# A minibinder against limonene-1,2-epoxide hydrolase

The surface that this binder covers on bacterial limonene-1,2-epoxide hydrolase is built from helices, a short stretch of strand and the loops around them. It presents phenylalanine, leucine and valine side chains along with charged and polar ones. The binder is a chain of 64 residues that lays two helices against it.

Target sequence: MTKPLTPAETVRSFIQCFNQNRLEDALEYLAEDVFYHNIPLEPIVGREATRAFMAEFDLGNSLRAEWEILALATDGETVLTERIDKFYRAGGPREGIPLMGSFRVQDGKITVWRDYFDLTAFQNMVVLHTPRT

Starting binder sequence: GFTPEQLDFGATMLFPMVPQMRRKLRKMEADGIPSNSPAIKKLRAQLEQLAEIAREVRRELAAQ

Computed backbone of the complex, before any changes:
Amino acid sequence: MTKPLTPAETVRSFIQCFNQNRLEDALEYLAEDVFYHNIPLEPIVGREATRAFMAEFDLGNSLRAEWEILALATDGETVLTERIDKFYRAGGPREGIPLMGSFRVQDGKITVWRDYFDLTAFQNMVVLHTPRT
Amino acid sequence: GFTPEQLDFGATMLFPMVPQMRRKLRKMEADGIPSNSPAIKKLRAQLEQLAEIAREVRRELAAQ
């Protein structure tokens, strides 16, 4: 018997799409009016705005994701994840940051996605692994 | 100096990140958060550091 995905299964599948470099499939898990918030930055509203934001980083093309769920918990429609989110390009370094994610899943779609992380850790991931001469 | 792979990774992540941080800072200022608040001071310092590194990466890419 095939069942609809639970909120937890929805979030795991969403993250797996990124790990498989399937950005368009991942975006289909987002509600059209999704509230997407990387907490240190300004929130983004809408699936299309989220696509544009990710396209600025070339995510799903040359920039690949390796996002690992370390722990996951649910509270009704809310899914909480502890993750290590690594990013890389072919042949390049695999740099990552720890973060906590919060998702709300309604009617099979993610309607709220918040990622809590330290902005300094993000900067260190992208810039401080390259020594100055 | 940087390897080509380090420059590519840095550019991919740095160049979009600087405008995102500037937008956040401008929003905080427009919302009336005082310029001497710890949050503004921290974000401004982080932005200045990141923007300088981004300029350095641009110079190295242009020299290739």

Binding was never measured here, and every structure and effect described comes from a model that predicts structures. Each mutant carries one swap and is compared with the incumbent, the best design up to that point.

## Helix 1 near the target's Phe87 and Arg89

The binder's Met13 rests against the target's Leu63, Phe87, Phe122 and Val126. What happens on changing Met13 to Val?

The swap is predicted to weaken binding, so the starting design stays. Valine still touches Phe122 and Val126 but loses Leu63 and Phe87, and a salt bridge between binder Glu56 and target Arg132 also disappears. The short, branched side chain probably cannot span this nonpolar patch as methionine does.

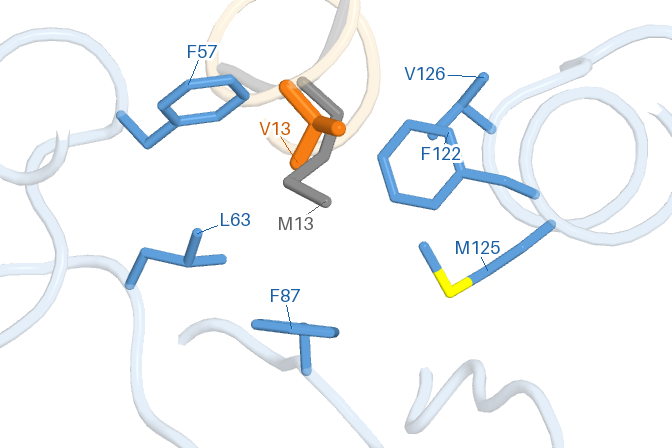
Met13 to Val, with the old side chain in gray, the new one in orange and target residues, including Leu63, Phe87, Phe122 and Val126, in blue. Here and below, any dashes link polar atoms that lie close in one sampled model; the text follows the consensus of the predictions, so the two can differ.

What does Pro16 to Lys do, where the binder's proline lies against the target's Glu56 and Phe57?

Predicted binding becomes much weaker, and the model cannot place the mutant with confidence. Although lysine might pair with the glutamate, a plausible reading is that this spot suits a compact side chain better than a long, charged one.

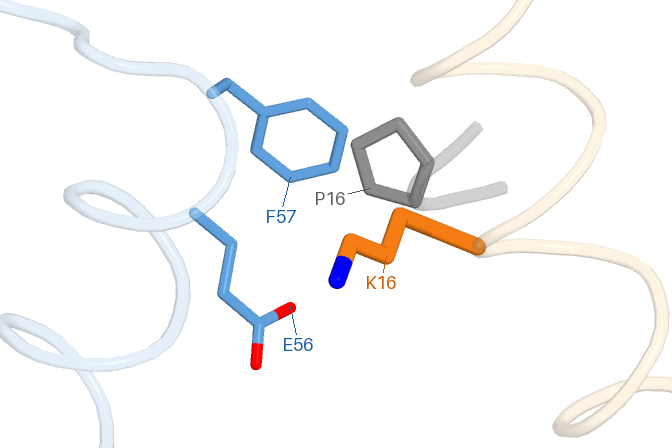
Pro16 to Lys beside the target's Glu56 and Phe57.

The binder's Asp8 sits against the target's Arg89. How does Asp8 to Tyr fare?

This mutant is expected to bind more weakly and is set aside. Tyrosine still touches Arg89, so the cost may lie in removing a negative charge from beside the arginine.

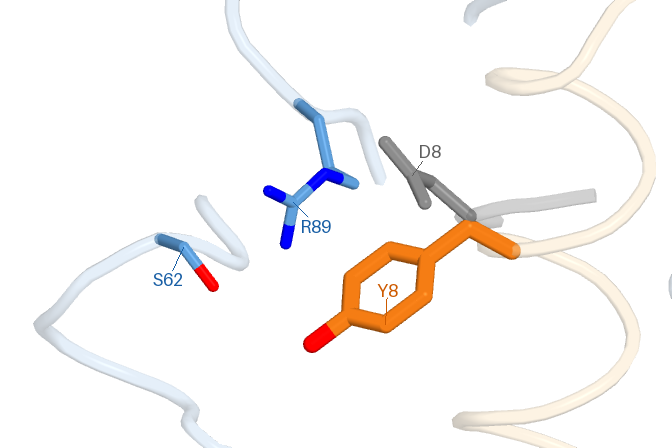
Asp8 to Tyr with the target's Ser62 and Arg89.

Next door, the binder's Phe9 contacts the target's Phe87, Glu95 and Val126. What follows from Phe9 to Trp?

The swap is predicted to strengthen binding, and this mutant becomes the incumbent. Tryptophan lies against the target's Phe87, Arg89 and His129 and hydrogen-bonds to the backbone of Val126, while binder Asp8 gains a salt bridge to Arg89. In exchange, binder Met13 loses Phe87 and Phe122, and binder Glu56 loses its bridge to Arg132. The broader ring, with an NH that phenylalanine lacks, seems to outweigh those losses.

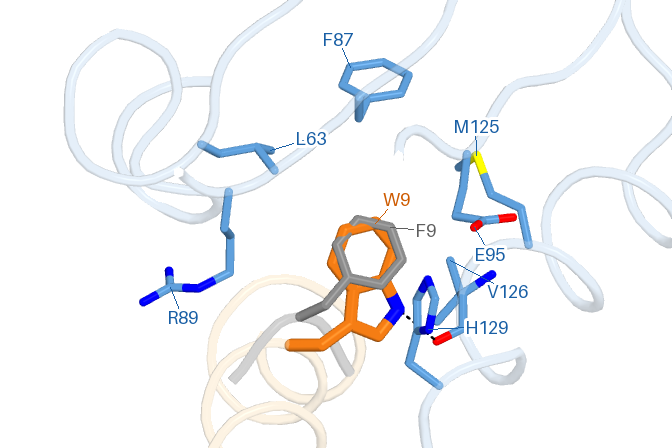
Phe9 to Trp among the target's Phe87, Arg89, Glu95, Val126 and His129.

The binder's Thr12 touches the target's Leu63 and hydrogen-bonds to its Arg89. What is the effect of Thr12 to Lys?

Computed binding weakens sharply, so threonine stays. Lysine puts a positive charge close to Arg89, probably trading a hydrogen bond for repulsion. Elsewhere, binder Met17 picks up the target's Phe57, and binder Phe2 leaves Thr130.

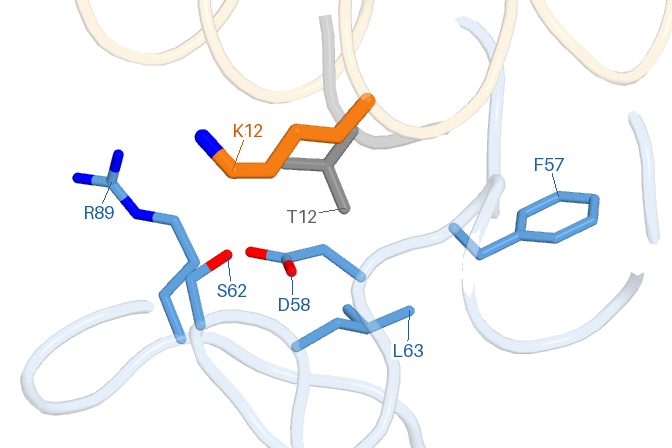
Thr12 to Lys near the target's Phe57, Leu63 and Arg89.

## The target's Arg132 and its Leu41 loop

The binder's own Glu56, on helix 2, only grazes the target's Arg132 in the incumbent. What comes of Glu56 to Phe?

The model predicts far weaker binding and finds no reliable arrangement for the complex. So faint a contact does not explain so large an effect. Replacing a charge with an aromatic ring may disturb the binder itself.

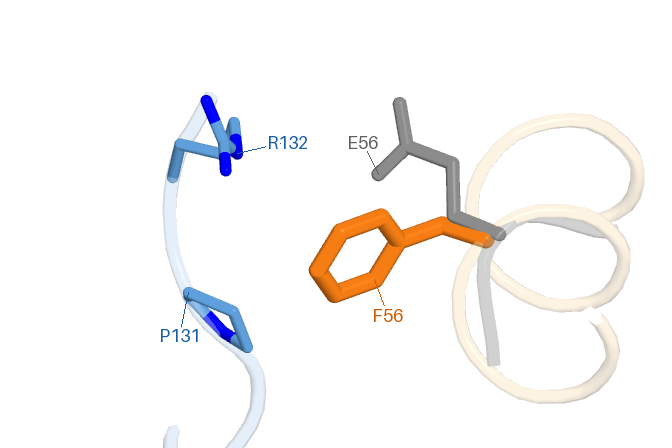
Binder Glu56 to Phe, laid onto the earlier design's pose, with the target's Pro131 and Arg132.

On helix 1, the binder's Lys24 lies along the target's Leu41 and Glu42 and forms a salt bridge with the latter. How does Lys24 to Phe compare?

It is predicted to weaken binding greatly, and the mutant's position on the target is uncertain. Phenylalanine could offer Leu41 a nonpolar surface, but it has no charge to pair with Glu42, which is the likely problem.

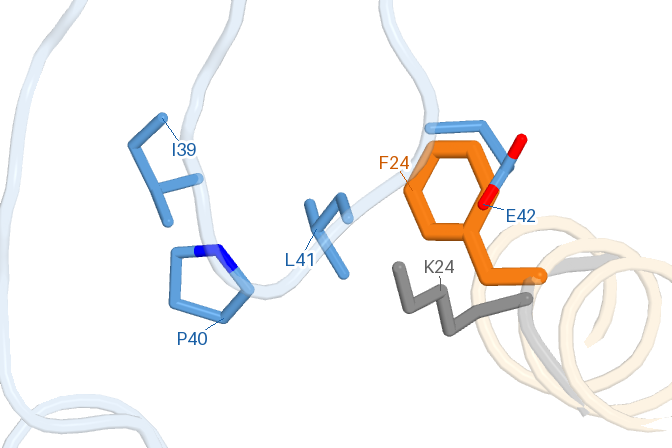
Lys24 to Phe, overlaid on the earlier design's pose, with the target's Ile39, Pro40, Leu41 and Glu42.

The binder's Met21 just brushes the target's Leu41, Leu119 and Gln123. What does Met21 to Asp bring?

A large loss of predicted binding follows, with no trustworthy structure of the complex. A carboxylate is costly to shield from water, which may make it unsuitable near these leucines. Aspartate also favors a helix less than methionine does.

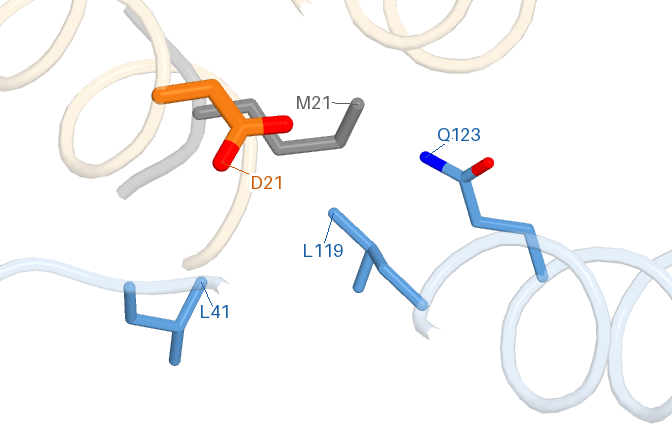
Met21 to Asp with the target's Leu41, Leu119 and Gln123.

What about Lys24 to Gln, again replacing the binder lysine that touches the target's Leu41 and pairs with Glu42?

Modelled binding is again much weaker, no dependable pose emerges, and the incumbent stands. Glutamine is polar and flexible but neutral. Since both it and phenylalanine fall short, the positive charge is probably what this position needs.

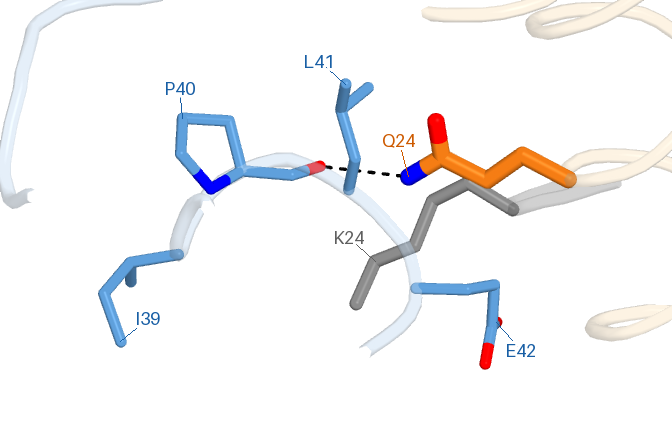
Lys24 to Gln beside the target's Leu41 and Glu42.

## The middle of helix 1 and the binder's ends

The binder's Leu14 rests on the target's Val126. What happens with Leu14 to Arg?

The swap is predicted to weaken binding severely, and the model no longer settles on a placement. The likely cause is a charged group introduced where nonpolar side chains met.

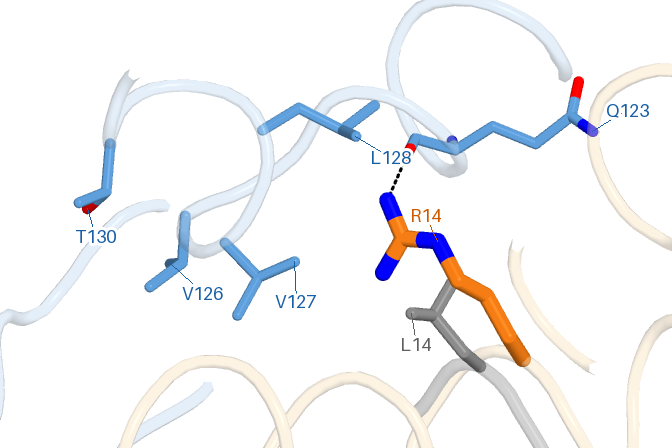
Leu14 to Arg near the target's Gln123, Val126 and Val127.

The binder's Pro16 still sits against the target's Glu56 and Phe57. How does Pro16 to Tyr turn out?

Far weaker binding is predicted, and the pose is too uncertain to read contacts from. Tyrosine and lysine differ in chemistry, but both are much larger than proline, which suggests limited room. Proline may also shape the helix in a way that neither reproduces.

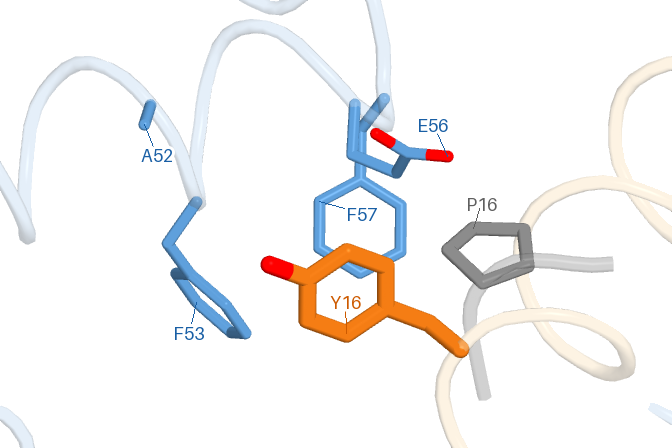
Pro16 to Tyr with the target's Ala52, Phe53, Glu56 and Phe57.

What does the binder's Glu56 to Pro do, given the glutamate's marginal contact with the target's Arg132?

It weakens predicted binding and is dropped. Proline makes no lasting contact with the target, while binder Met17 gains Phe57 and binder Phe2 loses Thr130. Both replacements tried here remove a charge that may serve the binder or attract Arg132, but the contacts do not explain why proline costs less than phenylalanine.

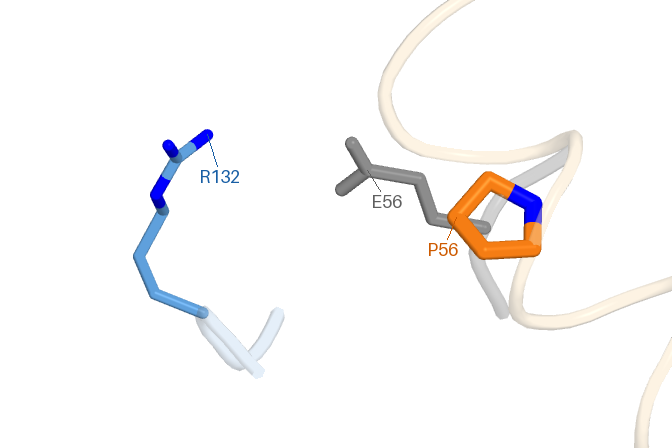
Binder Glu56 to Pro near the target's Arg132.

In the binder's opening loop, Phe2 lies on the target's Thr130 and Pro131. What results from Phe2 to Leu?

Binding is expected to weaken, so phenylalanine is kept. Leucine has no steady hold on the target, perhaps because it lacks the ring's reach and flat face. Binder Met13 regains Phe122, but binder Gln20 loses its hydrogen bond to the target's Glu56.

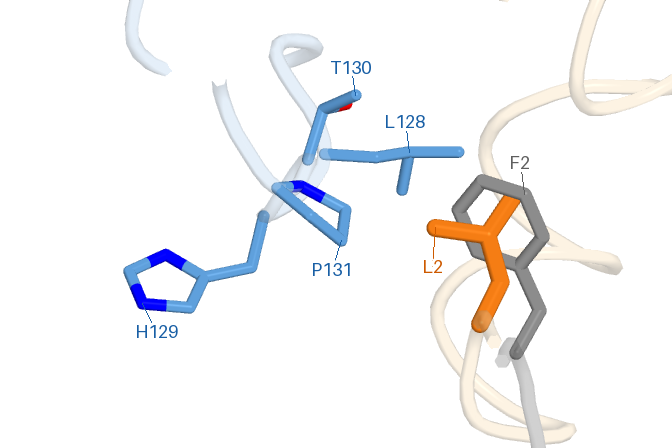
Phe2 to Leu with the target's Leu128, His129, Thr130 and Pro131.

## Around the target's Phe53 and Leu119

In the incumbent, Gln20 touches the target's Phe53 and hydrogen-bonds to the target's Glu56. What is the effect of Gln20 to His?

Predicted binding strengthens, and the new incumbent carries His20 along with Trp9. Histidine keeps those interactions and adds the target's Leu41, while binder Met13 recovers Phe122. The ring appears to suit a mixed site, offering a nitrogen to the carboxylate and a flat surface to the nonpolar neighbors.

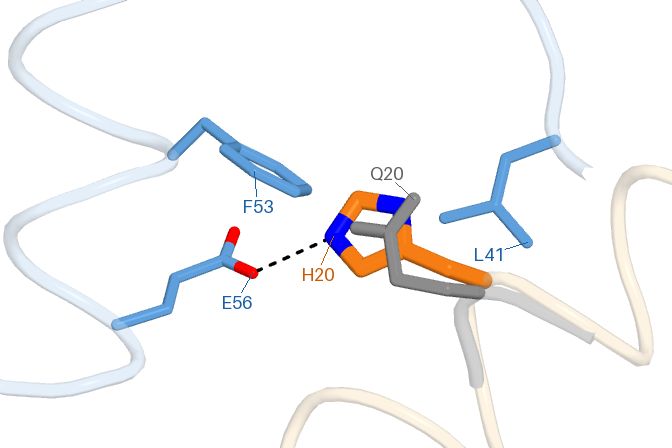
Gln20 to His among the target's Leu41, Phe53 and Glu56.

On helix 2, the binder's Leu43 scarcely reaches the target's Leu119. How does Leu43 to Phe fare?

This swap is predicted to strengthen binding, and Phe43 joins Trp9 and His20 in the incumbent. The ring now sits against Leu119, probably filling space that leucine left open.

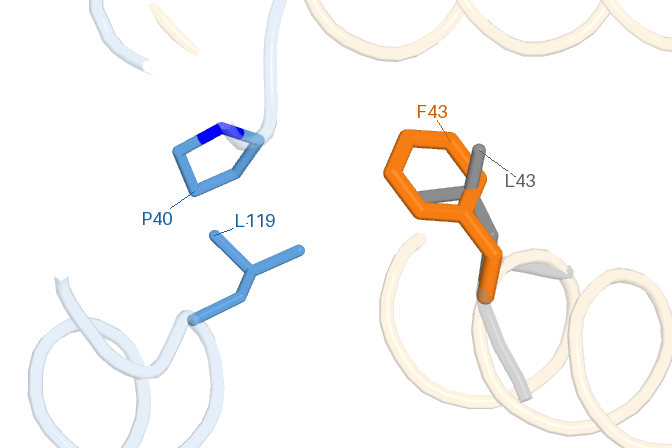
Leu43 to Phe with the target's Pro40 and Leu119.

With that binder ring resting on the target's Leu119, what follows from Phe43 to Met?

Computed binding falls steeply, so Phe43 stays. Methionine also contacts Leu119, though binder Asp8 loses its salt bridge to the target's Arg89. The local contacts alone do not explain the size of the loss. Taken with leucine, the result suggests that a broad, rigid ring fits better here than an aliphatic chain.

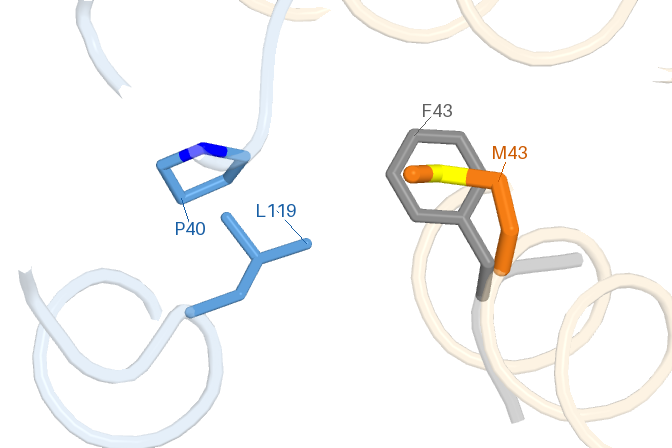
Phe43 to Met with the target's Pro40 and Leu119.

## In and around the target helix bearing Gln123 and Val126

What does Leu14 to Tyr do to the binder, whose leucine lies against the target's Val126?

The mutant is predicted to bind more weakly and is not kept. Tyrosine retains Val126 and even adds a hydrogen bond to the backbone of the target's Val127, so the contacts give no clear cause. Together with arginine, it hints that this position prefers a moderately sized, wholly nonpolar side chain.

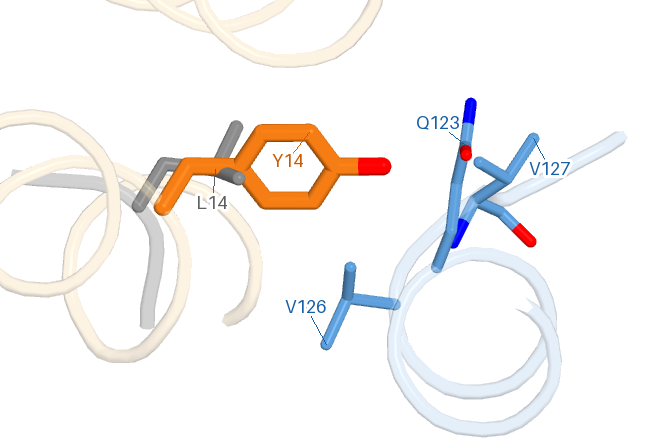
Leu14 to Tyr beside the target's Gln123, Val126 and Val127.

On helix 2, the binder's Gln46 touches the target's Leu119 and Gln123 and hydrogen-bonds to Thr120 and Gln123. What comes of Gln46 to Tyr?

Modelled binding weakens greatly, leaving the incumbent in place. Tyrosine lies against Leu119 and Thr120 and still hydrogen-bonds to the threonine, but it loses Gln123 altogether. Glutamine's amide, with separate donor and acceptor groups, probably links these polar residues in a way the bulkier phenol cannot.

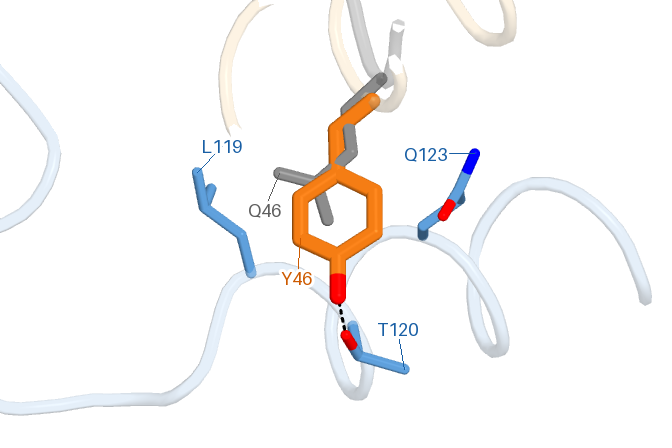
Gln46 to Tyr with the target's Leu119, Thr120 and Gln123.

Back on helix 1, the incumbent's Trp9 now rests on the target's Phe87 and Arg89. What happens with Trp9 to Thr?

The swap is predicted to weaken binding by a wide margin, and tryptophan stays. Threonine touches the target's Arg89 and His129 but not Phe87, while binder Met13 gains Met125. Both phenylalanine and tryptophan reach Phe87, so a large aromatic surface seems to matter here.

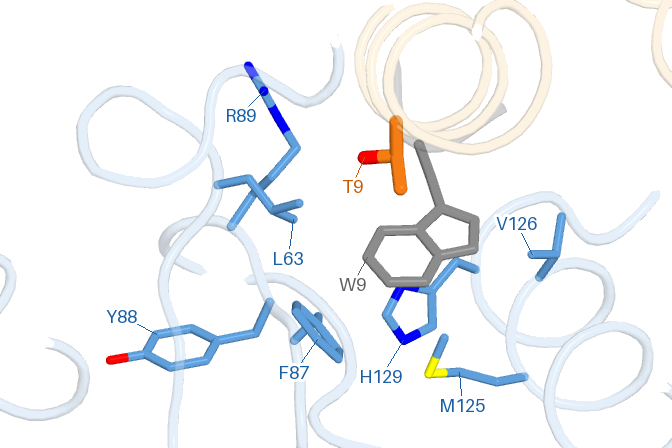
Trp9 to Thr among the target's Phe87, Arg89, Met125 and His129.

## The whole interface

The best design overall combines Phe9 to Trp, Gln20 to His and Leu43 to Phe. It is predicted to bind far more strongly than the start, and its interface is modelled with confidence.

Final binder sequence: GFTPEQLDWGATMLFPMVPHMRRKLRKMEADGIPSNSPAIKKFRAQLEQLAEIAREVRRELAAQ

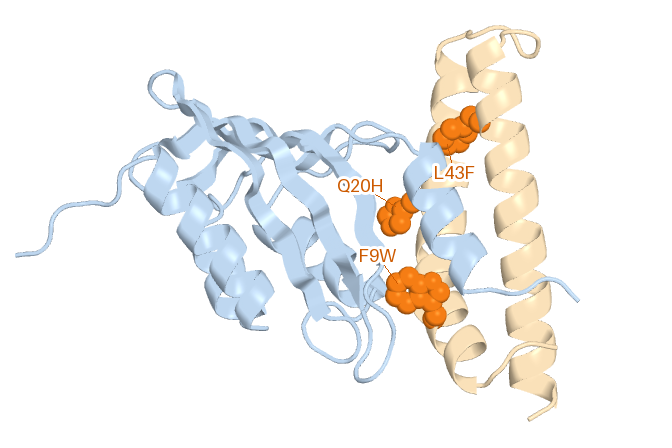
The whole final complex, with the target in pale blue, the binder in pale orange and the side chains that differ from the start as orange spheres.

The predictions favor a binder whose first helix presents a closely fitted nonpolar face. That means tryptophan at position 9 against the target's Phe87, a long methionine at 13 reaching Leu63, Phe122 and Val126, leucine at 14 on Val126, and a compact proline at 16 by Phe57. On helix 2 they favor phenylalanine at 43 against the target's Leu119.

Around this face, they favor polar side chains matched to their partners. The binder's Asp8 and Thr12 engage the target's Arg89, His20 hydrogen-bonds to the target's Glu56 while touching Leu41 and Phe53, Lys24 pairs with the target's Glu42, and Gln46 links the target's Thr120 and Gln123.

They argue against lysine beside the target's Arg89, arginine at binder position 14, aspartate at 21, bulk at 16, short side chains at 9 or 13, and loss of the charge at 8 or 24. They also favor keeping the binder's Phe2 and Glu56, peripheral as these look. An added ring is favored only at particular sites, apparently where it extends nonpolar contact while leaving the neighboring polar pairings intact.